Student: The target is phosphopantetheine adenylyltransferase from Fibrobacteraceae: MERIAVFAGSFDPFTLAHLSIAKRASSLFDRIFIVVAQNVNKKSLFPVEVRMRFIQKAVAGLRNISVESYSGLTVDFAQKNAAKYLVRGIRSSAEFDAERNLAWNNRRLASEIETVFLQIEPEFADVSSSAVREVLKFGGDISSMVPSTILHDILHETEKL

The starting design is a 78-residue minibinder: GDEDEDEEEDEGYSPEERRVLRRLRQLARENGLSPEEFEAMVEYLIDGDYFNQLASIQDDDILEFNADALYEVWLASR

The predicted pose of the binder on its target:
């Protein structure tokens, strides 16, 4: 049976922490969907299409990754695409306690779906989309927080805002 | 009343998402969060894809338990 996983998030924007998880998941599964969550009422910094292009460029060297957007529940996307695994990054024990409760609920909704937790590497513990957005707001340097392949794209799109 | 105003501000959210927002607003009121703090909490939950997972929970008691737990994680992370 082909092992297909989903890595879902807003990715606003995609960061080095996300890339690290994507690379590790790529080596663990036969296929990965990176799913950009689409929420029409959430003010995102970048439009969904822009966020998808960032991800596609950042993961171009990983042949088993597909990038999609989806405006429904992640478990629904996974079921529709025969993905039995959800991939989650974990930074702390407190985060894990909350995450396992959610994973248990997802299992109740779709008993065939397993959540796989990958510990975020310590060097990326402070790297998050919200941290990137904050630094961008003040014109700061994000080069240590985002993949180098999309740094200039992120800066270019930020100038359009 | 108040319910109508909350639903109007939440226009474009699904019913499931509006249920999550109602619980988060209750948490914000109970804990005295400023509007800025509330927006930061919601942003955190969306960035981490927790908001969508909360929206998938149908049982009100389970939703409240998980929302409360995630609120504590957010507090610890800021």
């Amino acid at each position: 049976m082909e092992r297909i996983a989903v890595f879902a998030g807003s990715f606003d924007p995609f960061t080095l922490a996300h890339l690290s998880i994507a690379k590790r998941a790529s080596s663990l599964f036969d296929r990965i969907f990176i799913v950009v969550a689409q929420n029409v009422n959430k003010k995102s910094l970048f439009p969904v299409e822009v966020r998808m292009r960032f991800i596609q460029k950042a993961v171009a060297g990983l042949r088993n990754i597909s990038v999609e957007s989806y405006s429904g529940l992640t478990v629904d996307f996974a079921q529709k695409n025969a993905a039995k695994y959800l991939v989650r990054g974990i930074r702390s024990s407190a985060e894990f306690d909350a995450e396992r409760n959610l994973a248990w609920n997802n299992r109740r909704l779709a008993s065939e779906i397993e959540t796989v937790f990958l510990q975020i590497e310590p060097e990326f513990a402070d790297v998050s989309s919200s941290a990137v957005r904050e630094v961008l707001k003040f014109g700061g340097d994000i080069s240590s927080m985002v993949p180098s392949t999309i740094l200039h794209d992120i800066l270019h799109e930020t100038e359009k805002l | 009343g108040d319910e109508d105003e909350d639903e109007e501000e939440d226009e474009g959210y699904s019913p499931e998402e509006r249920r999550v927002l109602r619980r988060l607003r209750q948490l914000a009121r109970e804990n005295g969060l400023s509007p800025e703090e509330f927006e930061a909490m919601v942003e955190y939950l969306i960035d981490g894809d927790y908001f969508n997972q909360l929206a998938s929970i149908q049982d009100d008691d389970i939703l409240e338990f998980n929302a409360d737990a995630l609120y504590e994680v957010w507090l610890a992370s800021r």

How does it sit?

Tutor: All the structures and binding outcomes here are computed, not measured. On the binder's helix 3, Glu43 and Asp47 form salt bridges with target Arg133, while the backbones of Ile46 and Gly48 hydrogen-bond to target Ser10 and Arg88. On helix 4, Tyr50 hydrogen-bonds to target Glu95 and Glu99, and Gln53 to target Asn106. Both rest against target Leu102, as does the binder's helix 5.

Student: What comes of L27V in helix 2, F51L in helix 4, and I62F and A76E in helix 5?

Tutor: They are predicted to strengthen binding, and this mutant becomes the working design. Binder Ile62 only grazes the target, whereas the larger Phe62 lies against target Asn101 and Asn105. Binder Asn52 also gains hydrogen bonds to target Gly72 and Thr74. The other mutated residues make little or no contact, so the ring is a plausible contributor, though its effect isn't isolated.

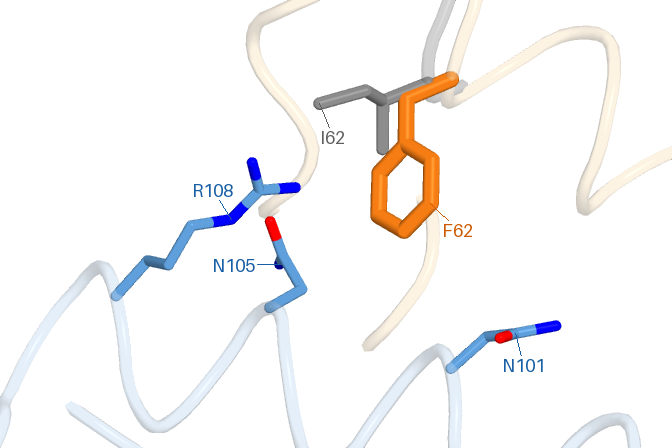
I62F near target Asn101, Asn105 and Arg108, with the old side chain gray, the new one orange and target residues blue. Dashes in these pictures mark polar contacts in a single prediction; only those that persist from model to model count as bonds in the text.

Student: And Y44D in helix 3 with S56A in helix 4?

Tutor: Computed binding goes down. Binder position 44 trades a faint contact with target Glu95 for a hydrogen bond to target Ser130. Binder Ala56 still touches target Leu73 but can bond to target Asn105 only through backbone. Losing the serine hydroxyl may be the cost.

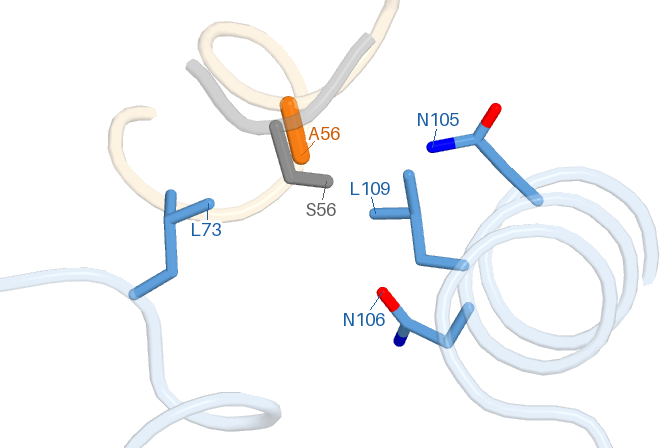
S56A beside target Leu73 and Asn105.

Student: What about E43W, Y44R, I46H and Q53E?

Tutor: That mutant comes out far behind in the prediction. Binder Trp43 and His46 touch more of the target, but the salt bridge from position 43 to target Arg133 disappears. Binder Arg44 pairs with target Glu95 while approaching the like-charged target Arg91, and binder Glu53 bonds to target Thr74 instead of Asn106. The added contact apparently cannot make up for the disturbed polar pairings.

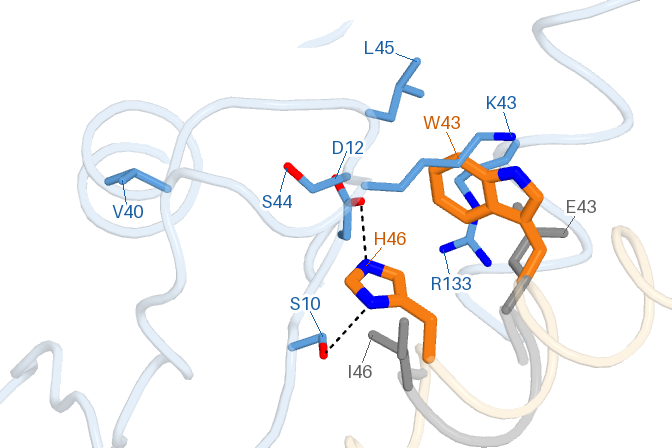
I46H and E43W with target Ser10, Asp12, Ser44 and Arg133.

Student: How does Y44D fare with N66T in helix 5?

Tutor: It scores far below the working design. Binder Asp44 again reaches target Ser130, and binder Thr66 settles against target Asn101 and Leu102, which the asparagine only skims. However, binder Asn52 loses its bonds to target Thr74, and binder Phe62 leaves target Asn105. Those losses may matter, but neither mutation can be blamed alone.

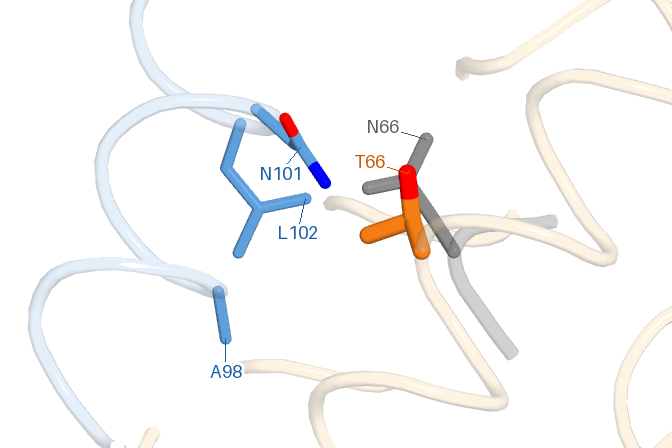
N66T near target Ala98, Asn101 and Leu102.

Student: What do L45H and G48D do in helix 3?

Tutor: They are predicted to weaken binding greatly, and the binder can no longer be placed reliably. Its Leu45 has no lasting target contact, so histidine might disturb the binder's own fold. Its Gly48 bonds to target Arg88 through the backbone, where a side chain may fit poorly.

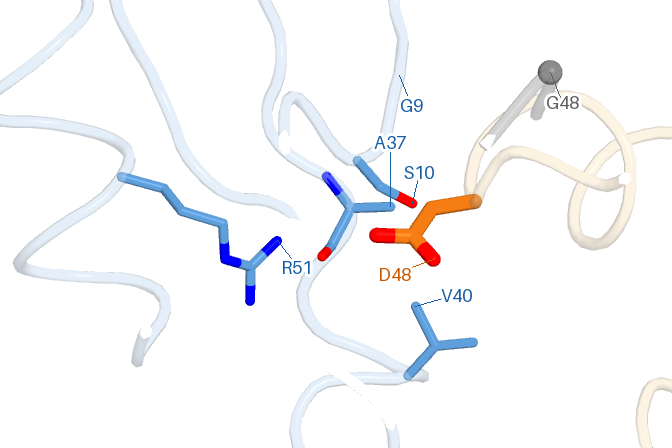
G48D laid onto the earlier design's pose, near target Gly9, Ser10 and Ala37.

Student: And F65A with N66T, both in helix 5?

Tutor: Computed binding goes up, and both mutations join the working design. Binder position 65 hardly touches the target with either side chain. Binder Thr66 sits against target Asn101 and Leu102 and now hydrogen-bonds to that asparagine, while binder Ala69 meets target Ala98. Threonine's hydroxyl and methyl seem suited to this partly polar, partly greasy patch. Since N66T fares badly alongside Y44D, the accompanying mutation evidently matters.

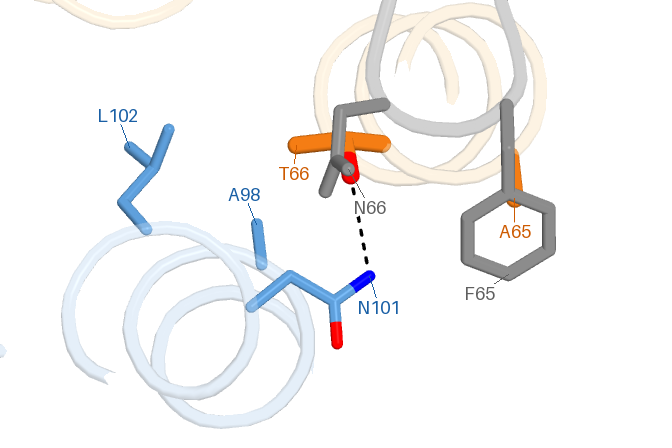
N66T and F65A beside target Ala98, Asn101 and Leu102.

Student: What about Y13H, in a loop, with E43K, Y50L and A65G?

Tutor: They are predicted to diminish binding sharply, leaving no trustworthy pose to inspect. Binder Lys43 would put a positive charge by target Arg133, and binder Leu50 lacks the hydroxyl for bonding to target Glu95 and Glu99. Either could hurt, as could changing binder Tyr13, which rests on target Asn41.

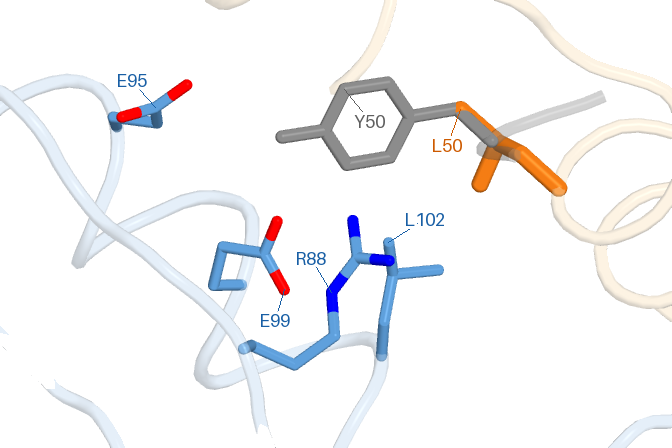
Y50L laid onto the earlier design's pose, with target Glu95, Glu99 and Leu102.

Student: How about G48D with E72R in helix 5?

Tutor: The mutant scores below the working design. Binder position 72 stays clear of the target. Binder Asp48 keeps the backbone bond to target Arg88 but brings its carboxylate close to target Glu95, so repulsion is a likely explanation.

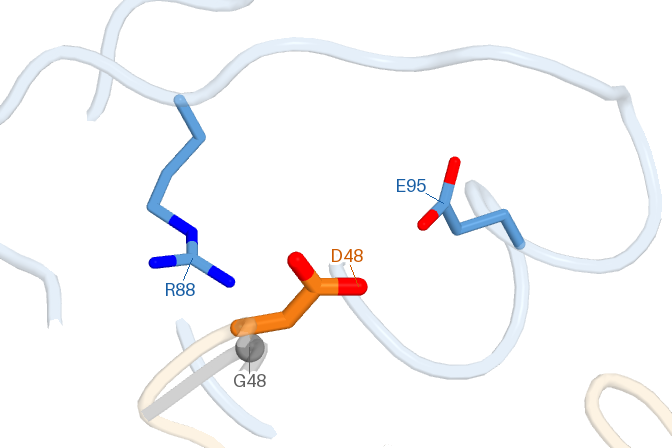
G48D near target Arg88 and Glu95.

Student: And G48D with Y50Q?

Tutor: That pair comes out behind in the prediction. Binder Asp48 again lies near target Glu95. Binder Gln50 keeps a hydrogen bond to target Glu99 and contact with target Leu102, but loses tyrosine's bond to target Glu95. New contacts, including binder Leu54 against target Leu102, apparently don't compensate.

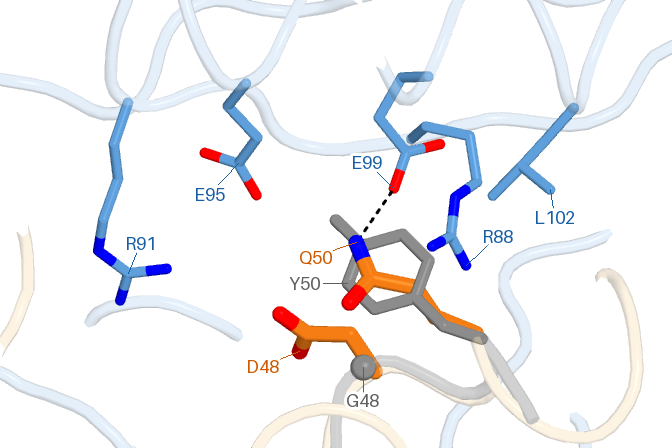
Y50Q and G48D with target Arg88, Glu95, Glu99 and Leu102.

Student: What happens with G48N, Y50Q, S56A and T66V?

Tutor: Computed binding drops. Binder Asn48 is neutral, but the other mutations each remove a hydroxyl. Binder Gln50 retains only the bond to target Glu99, binder Ala56 bonds to target Asn105 through backbone alone, and binder Val66 packs like threonine without hydrogen-bonding to target Asn101. Together they suggest that this face rewards polar partners.

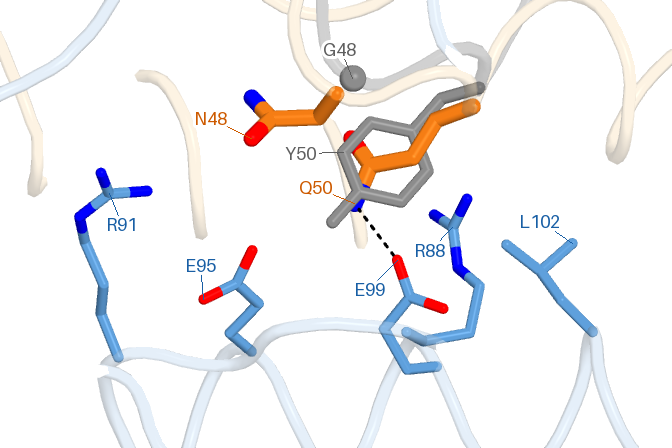
Y50Q and G48N near target Arg88, Glu95 and Glu99.

Student: And Y44D with L70F in helix 5?

Tutor: Predicted binding is about level, so the working design stays. Binder Asp44 bonds to target Ser130, and binder Phe70 keeps leucine's contact with target Ala98 while extending to Leu102. The extra contacts bring no clear gain; the mutations may each be tolerated or may offset one another.

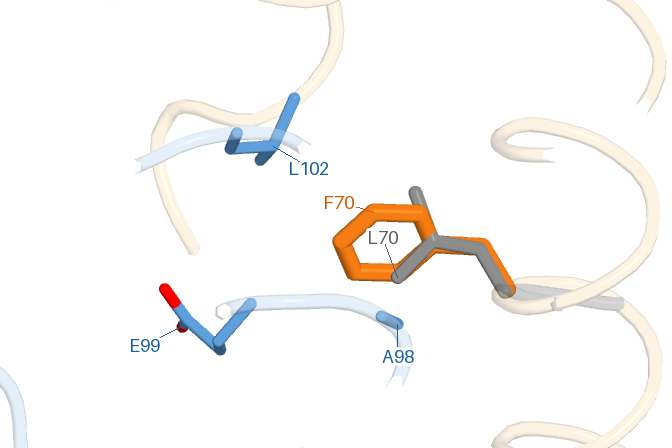
L70F beside target Ala98, Glu99 and Leu102.

Student: What do D47N and S56W do?

Tutor: They are predicted to weaken binding substantially. Binder Asn47 has aspartate's shape without its charge, and the salt bridge to target Arg133 is lost. Binder Trp56 still lies on target Leu73, with a backbone bond to target Asn105. The missing charge, the missing hydroxyl and the added bulk could all contribute.

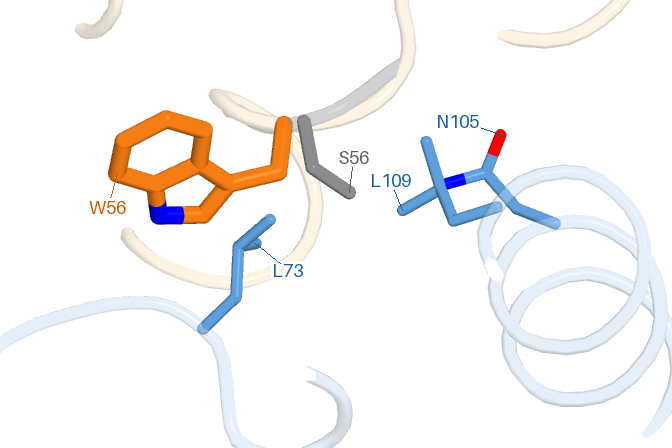
S56W near target Leu73, Asn105 and Leu109.

Student: How about the loop mutation G12A with E43F, D47N and L51G?

Tutor: This mutant scores far below the working design. Both salt bridges to target Arg133 vanish, with binder Phe43 lying against target Lys43 and Ser44 instead. The backbone bonds to target Ser10 and Arg88 also go, suggesting that helix 3 loses its seating. Binder positions 12 and 51 make little or no contact, though glycine could loosen helix 4.

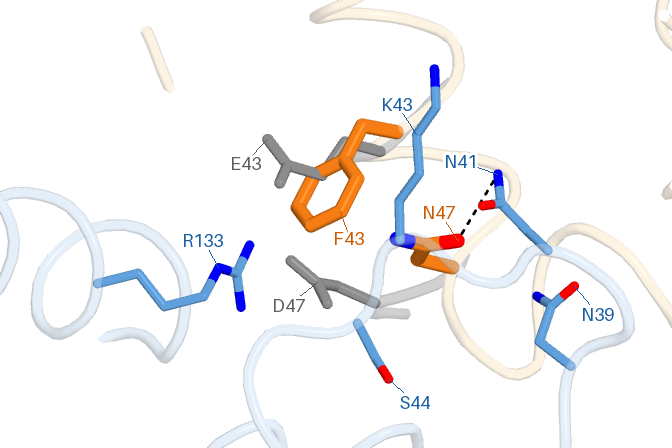
D47N and E43F near target Lys43, Ser44 and Arg133, with the old binder laid onto the new pose.

Student: And Y13D, E43D, D47H and L70K?

Tutor: Computed binding falls steeply. Binder Asp43 keeps its charge but no longer pairs with target Arg133, perhaps because it is shorter. Binder His47 replaces the other salt bridge with hydrogen bonds to that arginine and target Asp12, and binder Asp13 leaves target Asn41. A new salt bridge from binder Lys70 to target Glu99 doesn't rescue the combination.

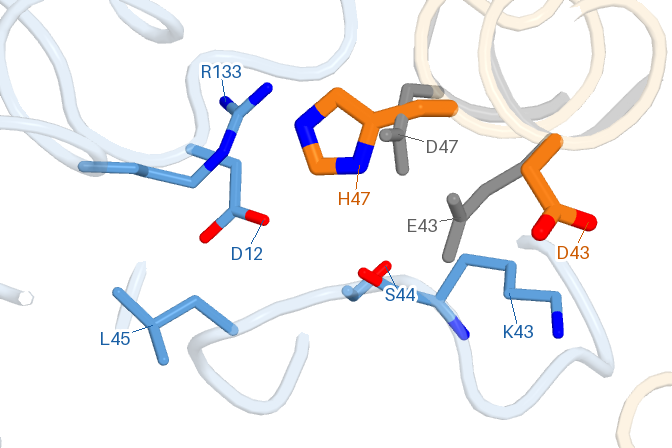
D47H and E43D near target Asp12, Lys43 and Arg133, with the old binder laid onto the new pose.

Student: What about E43Y, Y44V, I46L and Y50W?

Tutor: They come out far behind in the prediction. Binder Tyr43 hydrogen-bonds to target Arg133 but offers no opposing charge. Binder Trp50 covers target Glu95, Glu99 and Leu102, yet bonds only to Glu99. Binder Leu46 preserves its backbone bond and Val44 remains marginal, so positions 43 and 50 are the likelier causes.

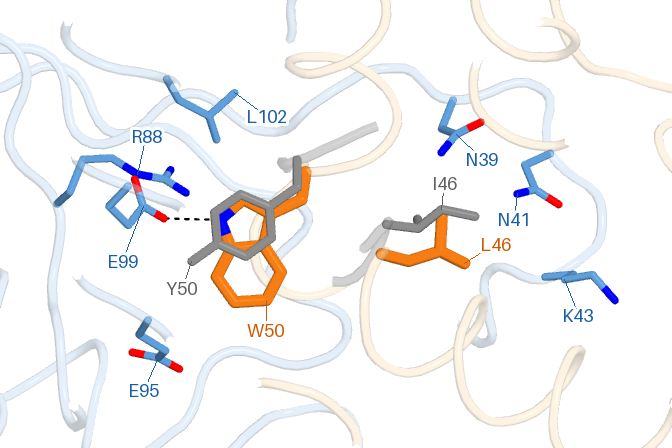
Y50W and I46L with target Asn39, Glu95, Glu99 and Leu102.

Student: And D47H with Y50I?

Tutor: The pair is predicted to diminish binding greatly. Binder His47 merely brushes target Arg133, and the nonpolar side chain of binder Ile50 cannot bond to the target's glutamates. The pose shifts and the backbone bonds to target Ser10 and Arg88 break, as though the original side chains help hold the binder in register.

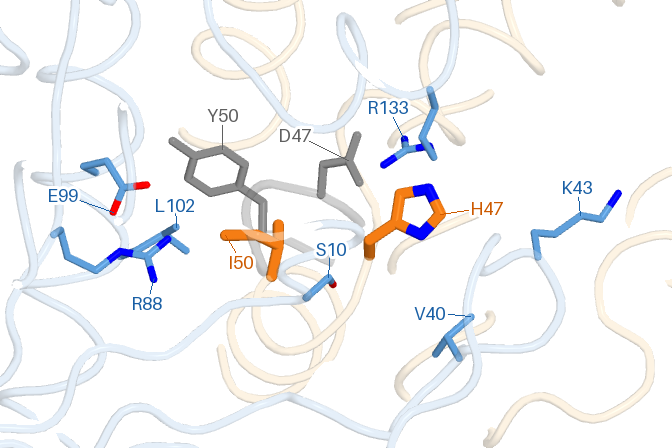
Y50I and D47H near target Ser10, Arg88, Leu102 and Arg133.

Student: How do I46L and Q53D fare?

Tutor: They score below the working design. Binder Leu46 keeps its bond to target Ser10 and adds contact with target Lys42, though binder Glu43 packs less against target Arg133. Binder Asp53 stays on target Leu102 but loses the bond to Asn106. Glutamate at 53 loses it too, which suggests that glutamine's amide matters as well as its length.

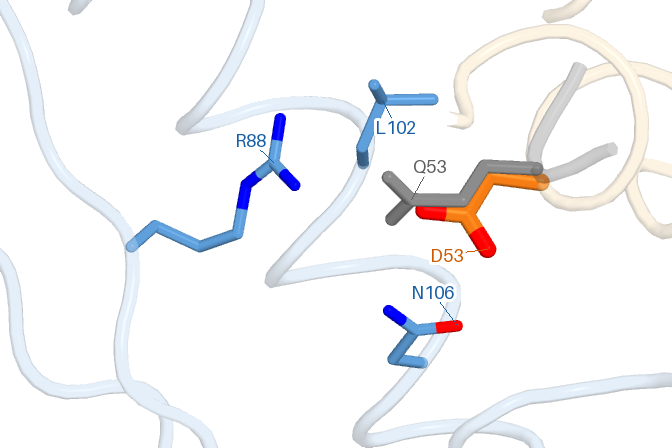
Q53D beside target Arg88, Leu102 and Asn106.

Student: What about L51Q with F62G?

Tutor: Computed binding goes down. Binder position 51 is off the interface either way. Glycine at 62 removes the ring lying against target Asn101 and Trp104, and binder Thr66 loses its hydrogen bond to that asparagine. Lost packing and a more flexible helix 5 are both plausible reasons.

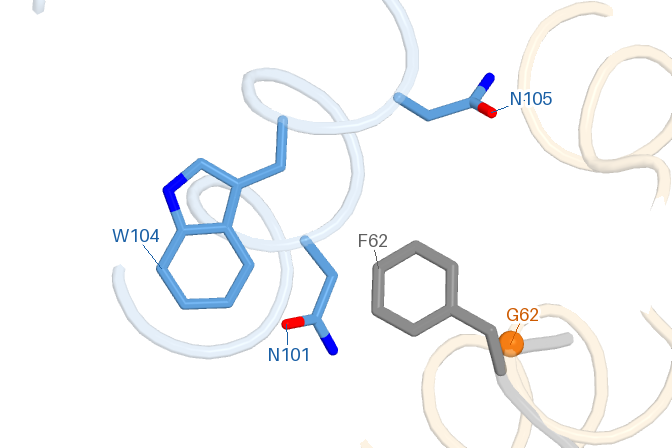
F62G near target Asn101, Trp104 and Asn105.

Student: Which design is best overall?

Tutor: The one carrying L27V, F51L, I62F, F65A, N66T and A76E. It scores far above the start, with a confidently predicted interface. Its sequence is: GDEDEDEEEDEGYSPEERRVLRRLRQVARENGLSPEEFEAMVEYLIDGDYLNQLASIQDDDFLEATADALYEVWLESR

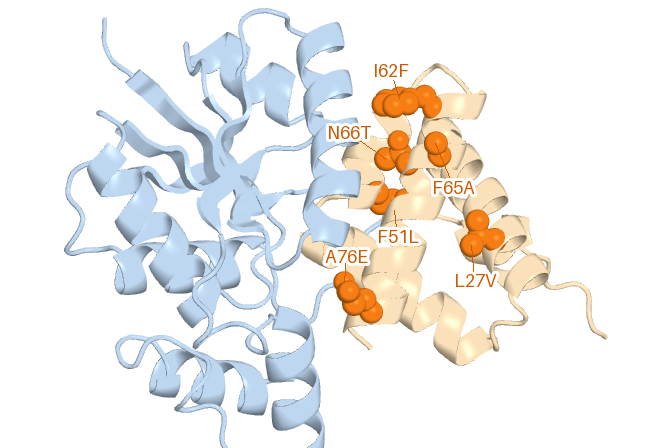
The final complex, with the target pale blue, the binder pale orange and side chains that differ from the start as orange spheres.

Student: So what does this target want from a binder?

Tutor: The mutations come in groups, so each preference is an inference. On the binder's helix 3, the predictions favor acidic Glu43 and Asp47 facing target Arg133, with the backbones of Ile46 and Gly48 bonded to target Ser10 and Arg88. On helix 4, they favor side chains that both pack and hydrogen-bond: Tyr50 for target Glu95 and Glu99, Gln53 for target Asn106, and Ser56 for target Asn105.

Both predicted gains involve the binder's helix 5, where the favored combination has aromatic Phe62 against target Asn101 and Trp104, a small Ala65, and Thr66 against target Asn101 and Leu102. The predictions argue against removing the binder's charge at 43 or 47, putting an acid at 48, or replacing its Tyr50. They also discourage trading an existing salt bridge or hydrogen bond for extra surface contact.